User: The target is a VapC family toxin from a type II toxin-antitoxin system of Verrucomicrobiae, and the binder is a nanobody.

Target: MKVLVDSHIAVWWLDDPSRLSQRAREVIADPANEVFLSAATVWELGLKIAKGKLLMPVDFTDVLREDGFSDLPITVDHANASIHLPRHHGDPFDRLLIAQAIVDDLVLITRDAAMFEYELALLKG

Starting nanobody: QVQLVESGGGLVQAGGSLRLSCAASGRTSSIMVMGWFRQAQGKEREFVATIYFNNGRIYYTNSVKGRFTISRDDATNTVYLQMNSLKPEDTAIYYCAARSIGIDFDPEDPNNYNYWGQGTQVTVSS

Predicted complex (target, then binder):
Amino acid sequence: MKVLVDSHIAVWWLDDPSRLSQRAREVIADPANEVFLSAATVWELGLKIAKGKLLMPVDFTDVLREDGFSDLPITVDHANASIHLPRHHGDPFDRLLIAQAIVDDLVLITRDAAMFEYELALLKG
Amino acid sequence: QVQLVESGGGLVQAGGSLRLSCAASGRTSSIMVMGWFRQAQGKEREFVATIYFNNGRIYYTNSVKGRFTISRDDATNTVYLQMNSLKPEDTAIYYCAARSIGIDFDPEDPNNYNYWGQGTQVTVSS
């Protein structure tokens, strides 16, 4: 299965995976699955670290890569799809994530209720 | 599984100095910040100072700025509070606090810290 994690799921995986649902932990830990980390998430987390709101090691991207996460770049198609999303969610980072999951046919792991308003494959994190 | 132990409190005359220490032990690799709070009799616990482990950023409450200095010894996971020009209104129990990896952190909010020491009394006589 190909899955995409949101920013909260990535942080909880680094901090304490027991805070995730059992299903989300099993999917992320299973080496048969491809687990993606979006460039949008890296950017969002980096901005929060700079503001002092997020406490993470500066090398967090490398830590996630060592845990088996694969990079997911933002493409023009992702950006265009995000512009045309229904306005259930206003956060540009989350809109990009939703668009990436739709365009690339990924299962989005999230706990954000607003993302369940969209027609995409979701897994509750 | 992080334990914090404060030391260095005591009785001092106004204008004097004290140096508080806080040693962290246990699973210290996940600690991202350490700081100091204080609680005077009959008052709420208030923020004093905090130091970020990832980038060295430091915050102070306004009333101690210029008089107190927070510092860290990376090798020992020990944080210090050098308190100079002490005033009677600095009299309080001083608590060491720490926070691990996490989101929505506000260094001034005591509810945002995971670990707390037992406290050390600082008494400044006039």

Where do they meet?

Expert: The site spans the target's helical residues H8, V11, W12, L14, D15 and I49 to K51, plus its loop from G52 to V58. The nanobody's CDR1 and CDR2 lie against the loop, while CDR3 hydrogen-bonds to the loop's backbone and reaches the helical patch. Numbering is sequential along each chain, without an antibody scheme. All structures and binding changes here are computed, not measured.

User: Each trial edits the best design so far, the parent. How does R57I with I103L look for binding?

Expert: Unremarkable: predicted binding is about the same, so the parent stays. In CDR2, I57 loses arginine's hydrogen bond to the target's A50 backbone. In CDR3, L103 covers target H8, V11 and L54 as isoleucine does, suggesting that either hydrophobic shape fits.

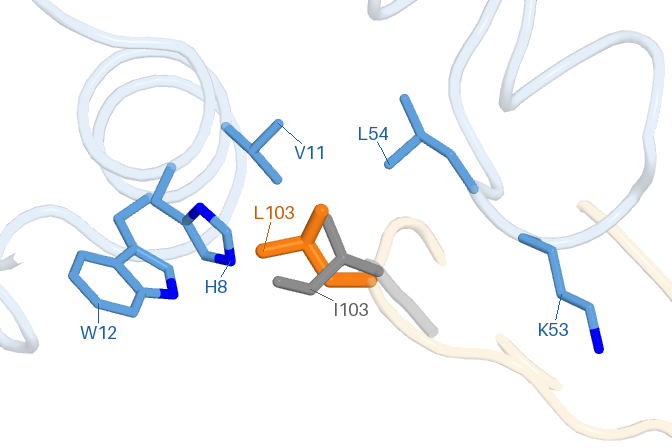
I103L is shown near target H8, V11 and L54, with the old side chain gray, the new one orange and target residues blue. These views use one predicted model apiece and draw its polar contacts as dashes; the discussion ignores those that don't recur across predictions.

User: True or false: Y52N with R57S changes binding very little.

Expert: False; predicted binding deteriorates. In the parent's CDR2, Y52 hydrogen-bonds to the target's G52 backbone and rests against G52 and L55, while binder R57 bonds to target A50. The variant cannot be placed reliably, and this trial alone cannot separate the edits.

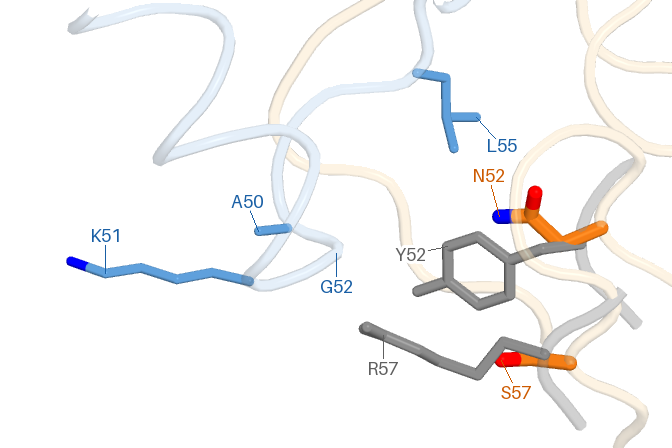
Y52N and R57S are shown beside target A50, K51, G52 and L55.

User: Which binds more strongly, R99L or the parent?

Expert: The parent, by prediction. R99 in CDR3 lies against target L55, and with leucine there is no dependable pose. Although the partner is hydrophobic, this position may need a longer side chain or a polar tip.

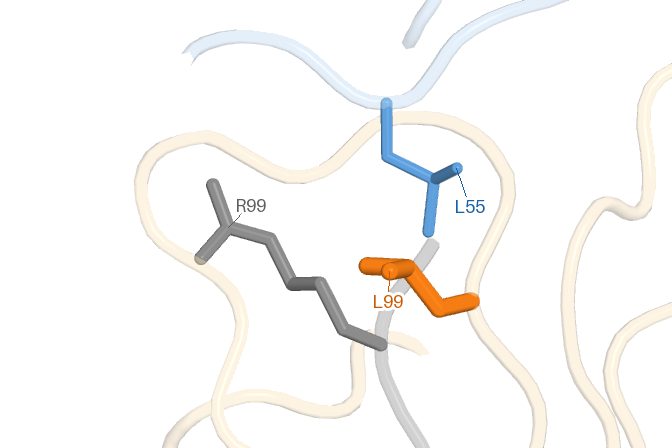
R99L is shown beside target L55.

User: Can I order R57S alone without worrying about losing binding?

Expert: Binding is predicted to hold steady, though with no gain the parent stays. Serine gives up the bond to target A50 and makes no lasting contact. That bond seems dispensable, which points to Y52N as the likely cause of the earlier pair's loss.

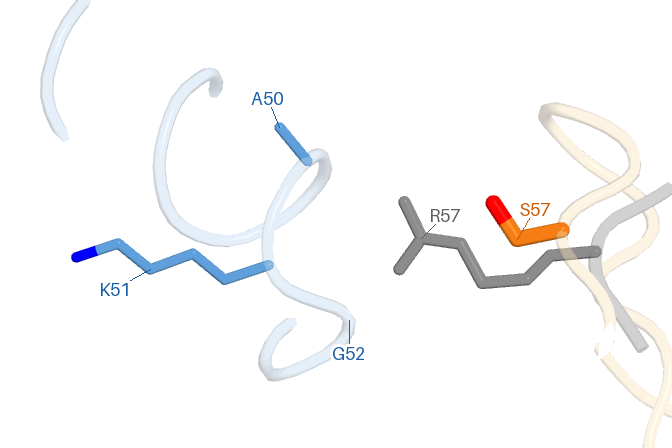
R57S is shown near target A50, K51 and G52.

User: How does F105I look?

Expert: Poor; predicted binding weakens. F105 in CDR3 pairs backbone to backbone with target K53 and leans on L55. Isoleucine yields no trustworthy pose, so hydrophobicity alone seems insufficient here.

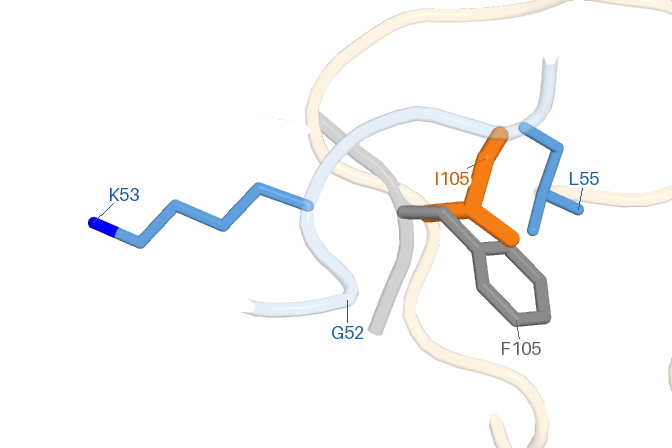
F105I is shown with target G52, K53 and L55.

User: True or false: F105E makes little difference.

Expert: False; computed binding drops, and the nanobody's placement is uncertain. Glutamate could in principle keep the backbone bond to target K53, but a charge is probably a poor substitute for a ring against L55.

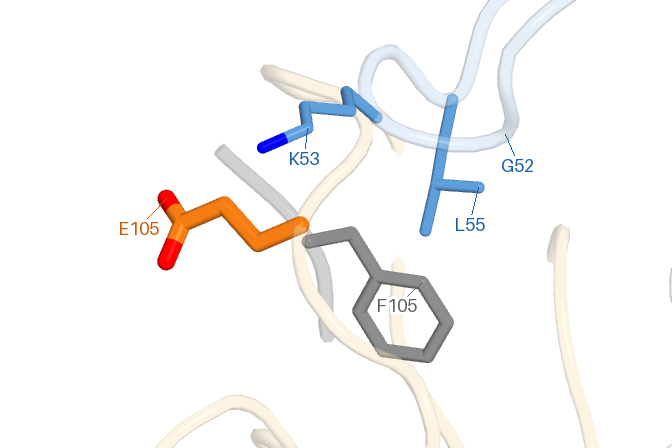
F105E is laid onto the parent's pose beside target G52, K53 and L55.

User: How does S100G rank against the parent?

Expert: The variant is predicted to be stronger and becomes the parent. S100 in CDR3 only grazes target D15 and L55, and glycine grazes just L55, so contacts don't explain the gain. Glycine's backbone freedom may help the loop settle.

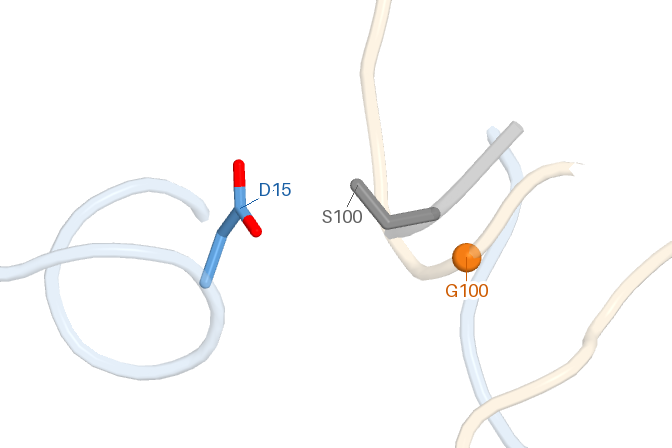
S100G is shown near target D15.

User: Can I order I101F with F105L and keep binding?

Expert: No, predicted binding falls sharply. The parent's I101, in CDR3, sits against target D15, M56 and P57, while its F105 engages target K53 and L55. No reliable pose emerges for the variant, and either edit could be responsible.

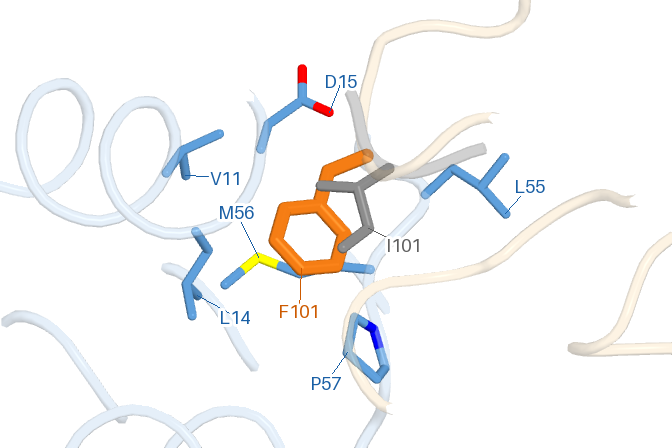
I101F is shown with target D15, M56, P57 and their neighbours.

User: What is the outlook for G102L?

Expert: Promising: predicted binding improves, and the edit is kept. This CDR3 position retains its backbone hydrogen bond with target L55 and now also packs against that residue. Leucine plausibly buries hydrophobic surface that glycine leaves open.

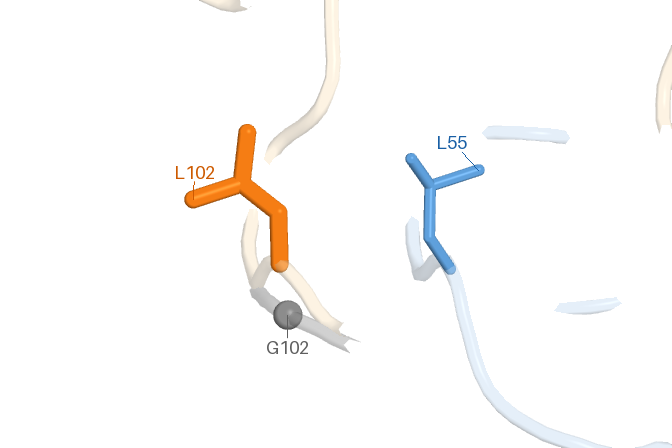
G102L is shown beside target L55.

User: True or false: L102S leaves binding much as it is.

Expert: False; modelled binding declines. Serine keeps the backbone bond and still touches target L55, so the partners are unchanged. Its small, polar side chain probably covers L55 less well.

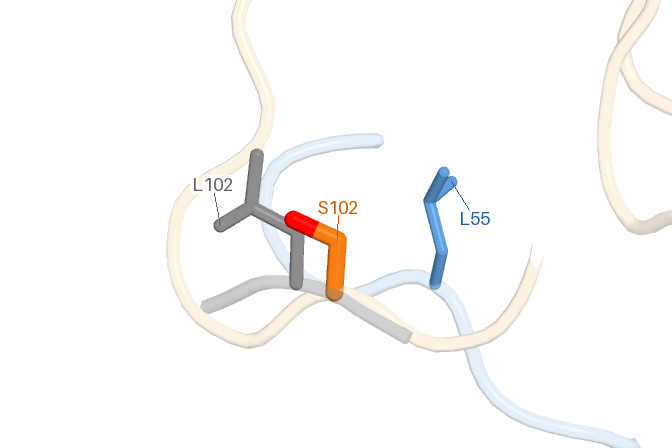
L102S is shown beside target L55.

User: Which is stronger, I103M or the parent?

Expert: The variant is predicted to bind more strongly and is carried forward. Methionine meets the same target residues, H8, V11 and L54. Its longer, unbranched chain may mould to this largely hydrophobic patch better than isoleucine does.

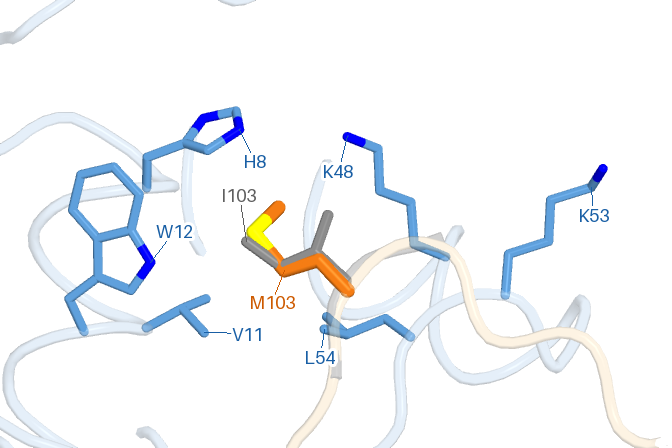
I103M is shown with target H8, V11, W12 and L54.

User: Is I101F alone safe to order?

Expert: No, binding is expected to drop. Both side chains contact target L14, D15, M56 and P57, so the ring reaches no new partner and may be too bulky to fit comfortably.

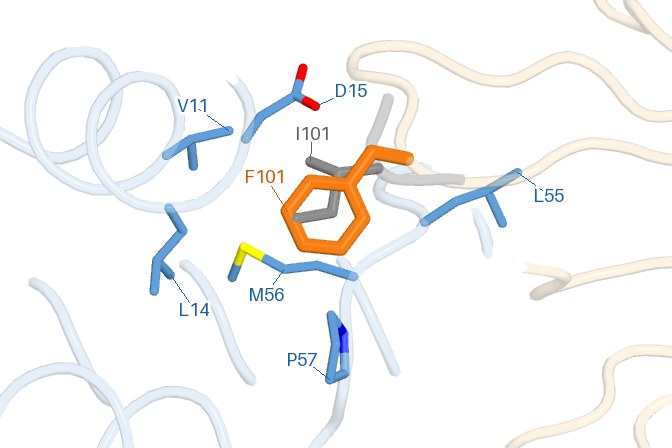
I101F is shown with target L14, D15, M56 and P57.

User: How does I58T look?

Expert: Unremarkable, with predicted binding essentially unchanged, so the parent stays. Neither isoleucine nor threonine at this CDR2 position touches the target consistently.

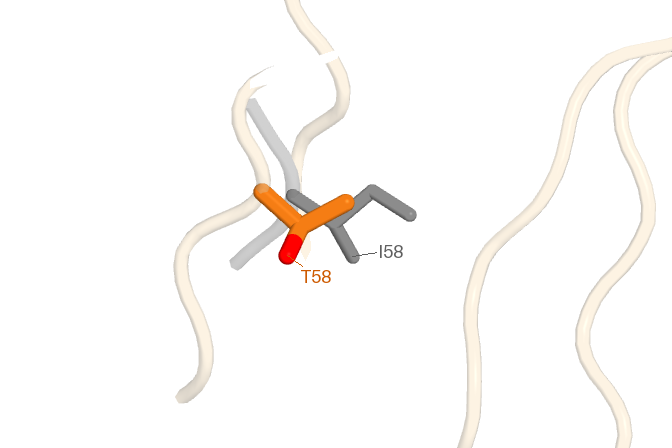
I58T is shown with no target residue close enough to draw.

User: True or false: I58T with R99Q changes little.

Expert: False; predicted binding improves, and both edits enter the parent. T58 still makes no lasting contact and is neutral alone, so R99Q probably supplies the gain. Glutamine lies against target L55 as arginine does, while binder R57 loses a hydrogen bond it makes to the target's K51 backbone in the preceding parent. These contacts don't explain the improvement. Perhaps glutamine suits by shedding the charge while keeping a polar tip, which leucine lacks.

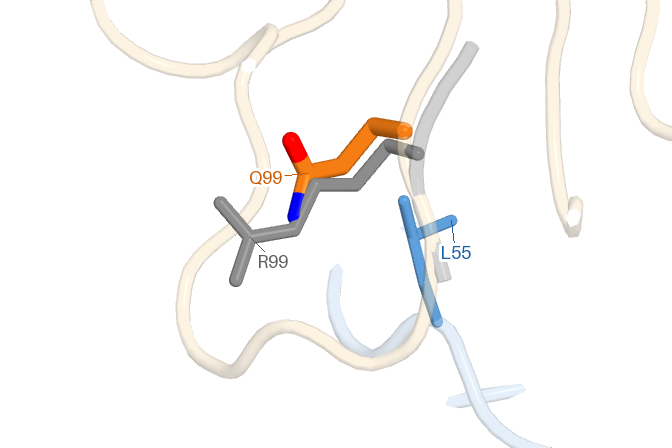
R99Q is shown beside target L55.

User: Rank I101H with L102I against the parent.

Expert: The parent is predicted to bind far more strongly. H101 keeps target P57 but loses D15 and M56, and binder M103 loses a contact with target W12. I102 preserves the backbone bond and packing with target L55. The lost contacts cast suspicion on the more polar histidine, but neither edit is isolated.

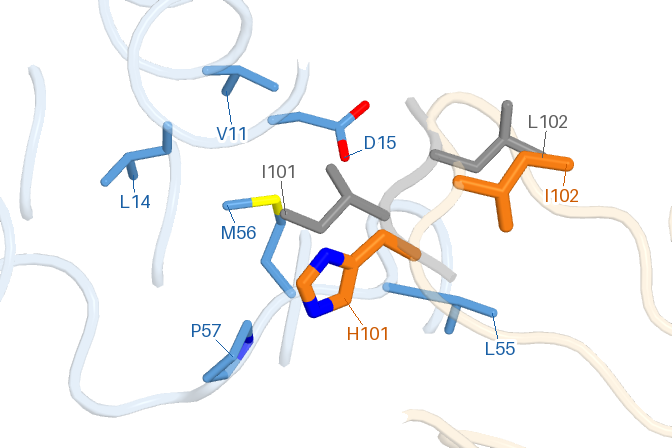
I101H and L102I are shown with target D15, L55, M56 and P57.

User: Can I order F105Q without losing binding?

Expert: No, the predicted loss is large. Phenylalanine's contacts with target K53 and L55 give way to an uncertain pose. Glutamine is uncharged, so alongside isoleucine and glutamate it suggests that losing the aromatic ring is the shared problem.

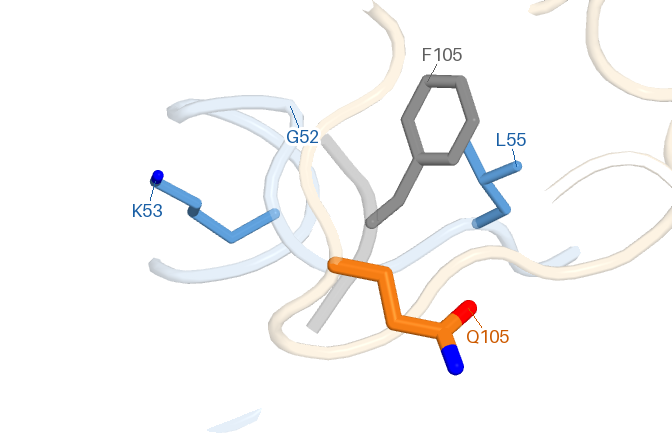
F105Q is laid onto the parent's pose beside target G52, K53 and L55.

User: How does G100S with L102I look?

Expert: Poor; computed binding weakens. Position 100 still only brushes target L55, and I102 keeps the bond and packing there, but binder N54 loses contact with target V58. Undoing the earlier glycine edit plausibly costs something, though isoleucine's share is unknown.

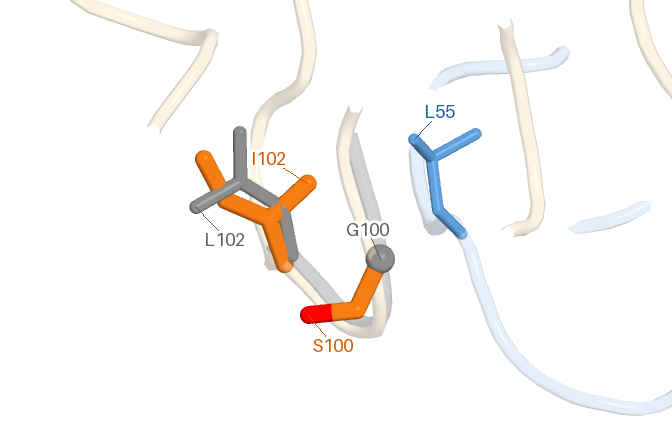
G100S and L102I are shown beside target L55.

User: True or false: Y52W changes binding very little.

Expert: True, as predicted, so the parent stays. Tryptophan keeps the hydrogen bond and packing with target G52 but loses L55. Binder R57 gains a bond to the target's K51 backbone, while binder N54 loses target V58. These shifts may cancel out.

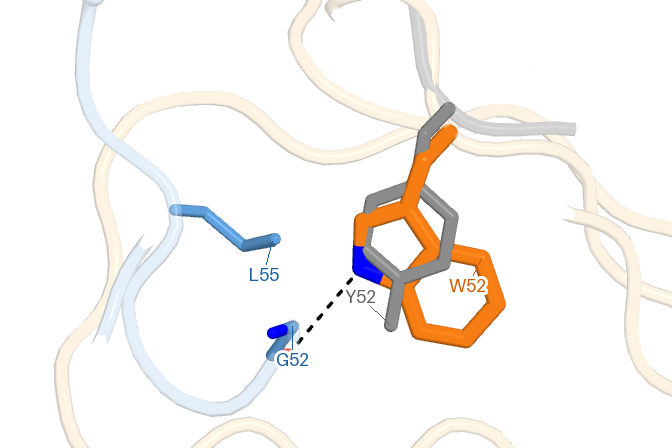
Y52W is shown beside target G52 and L55.

User: Which design is best overall?

Expert: The one carrying I58T, R99Q, S100G, G102L and I103M. It is predicted to bind far better than the start, with a confidently modelled interface.

Final nanobody: QVQLVESGGGLVQAGGSLRLSCAASGRTSSIMVMGWFRQAQGKEREFVATIYFNNGRTYYTNSVKGRFTISRDDATNTVYLQMNSLKPEDTAIYYCAAQGILMDFDPEDPNNYNYWGQGTQVTVSS

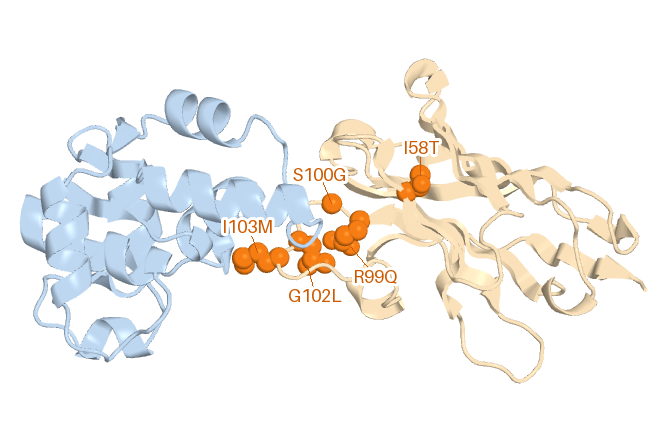
The final complex is shown with the target pale blue, the binder pale orange and side chains that differ from the start as orange spheres.

User: What does this target want from a binder?

Expert: The predictions favor surrounding the target's L55, here with binder M32, V33, Y52, Q99, L102 and F105. Backbone hydrogen bonds align CDR3 with that loop, joining binder L102 to target L55, and binder D104 and F105 to target K53.

On the binder, they favor phenylalanine at 105, leucine at 102, neutral but polar glutamine at 99 and glycine at 100. Position 52 accepts tyrosine or tryptophan, both aromatic hydrogen-bond donors. Isoleucine at 101 suits target D15, M56 and P57, while flexible methionine at 103 suits target H8, V11, W12 and L54. Binder positions 57 and 58 appear tolerant.

The predictions argue against removing the ring at 105, leucine at 99, phenylalanine at 101 and serine at 102. Asparagine at 52 and histidine at 101 also look unfavorable, though that evidence comes only from paired edits.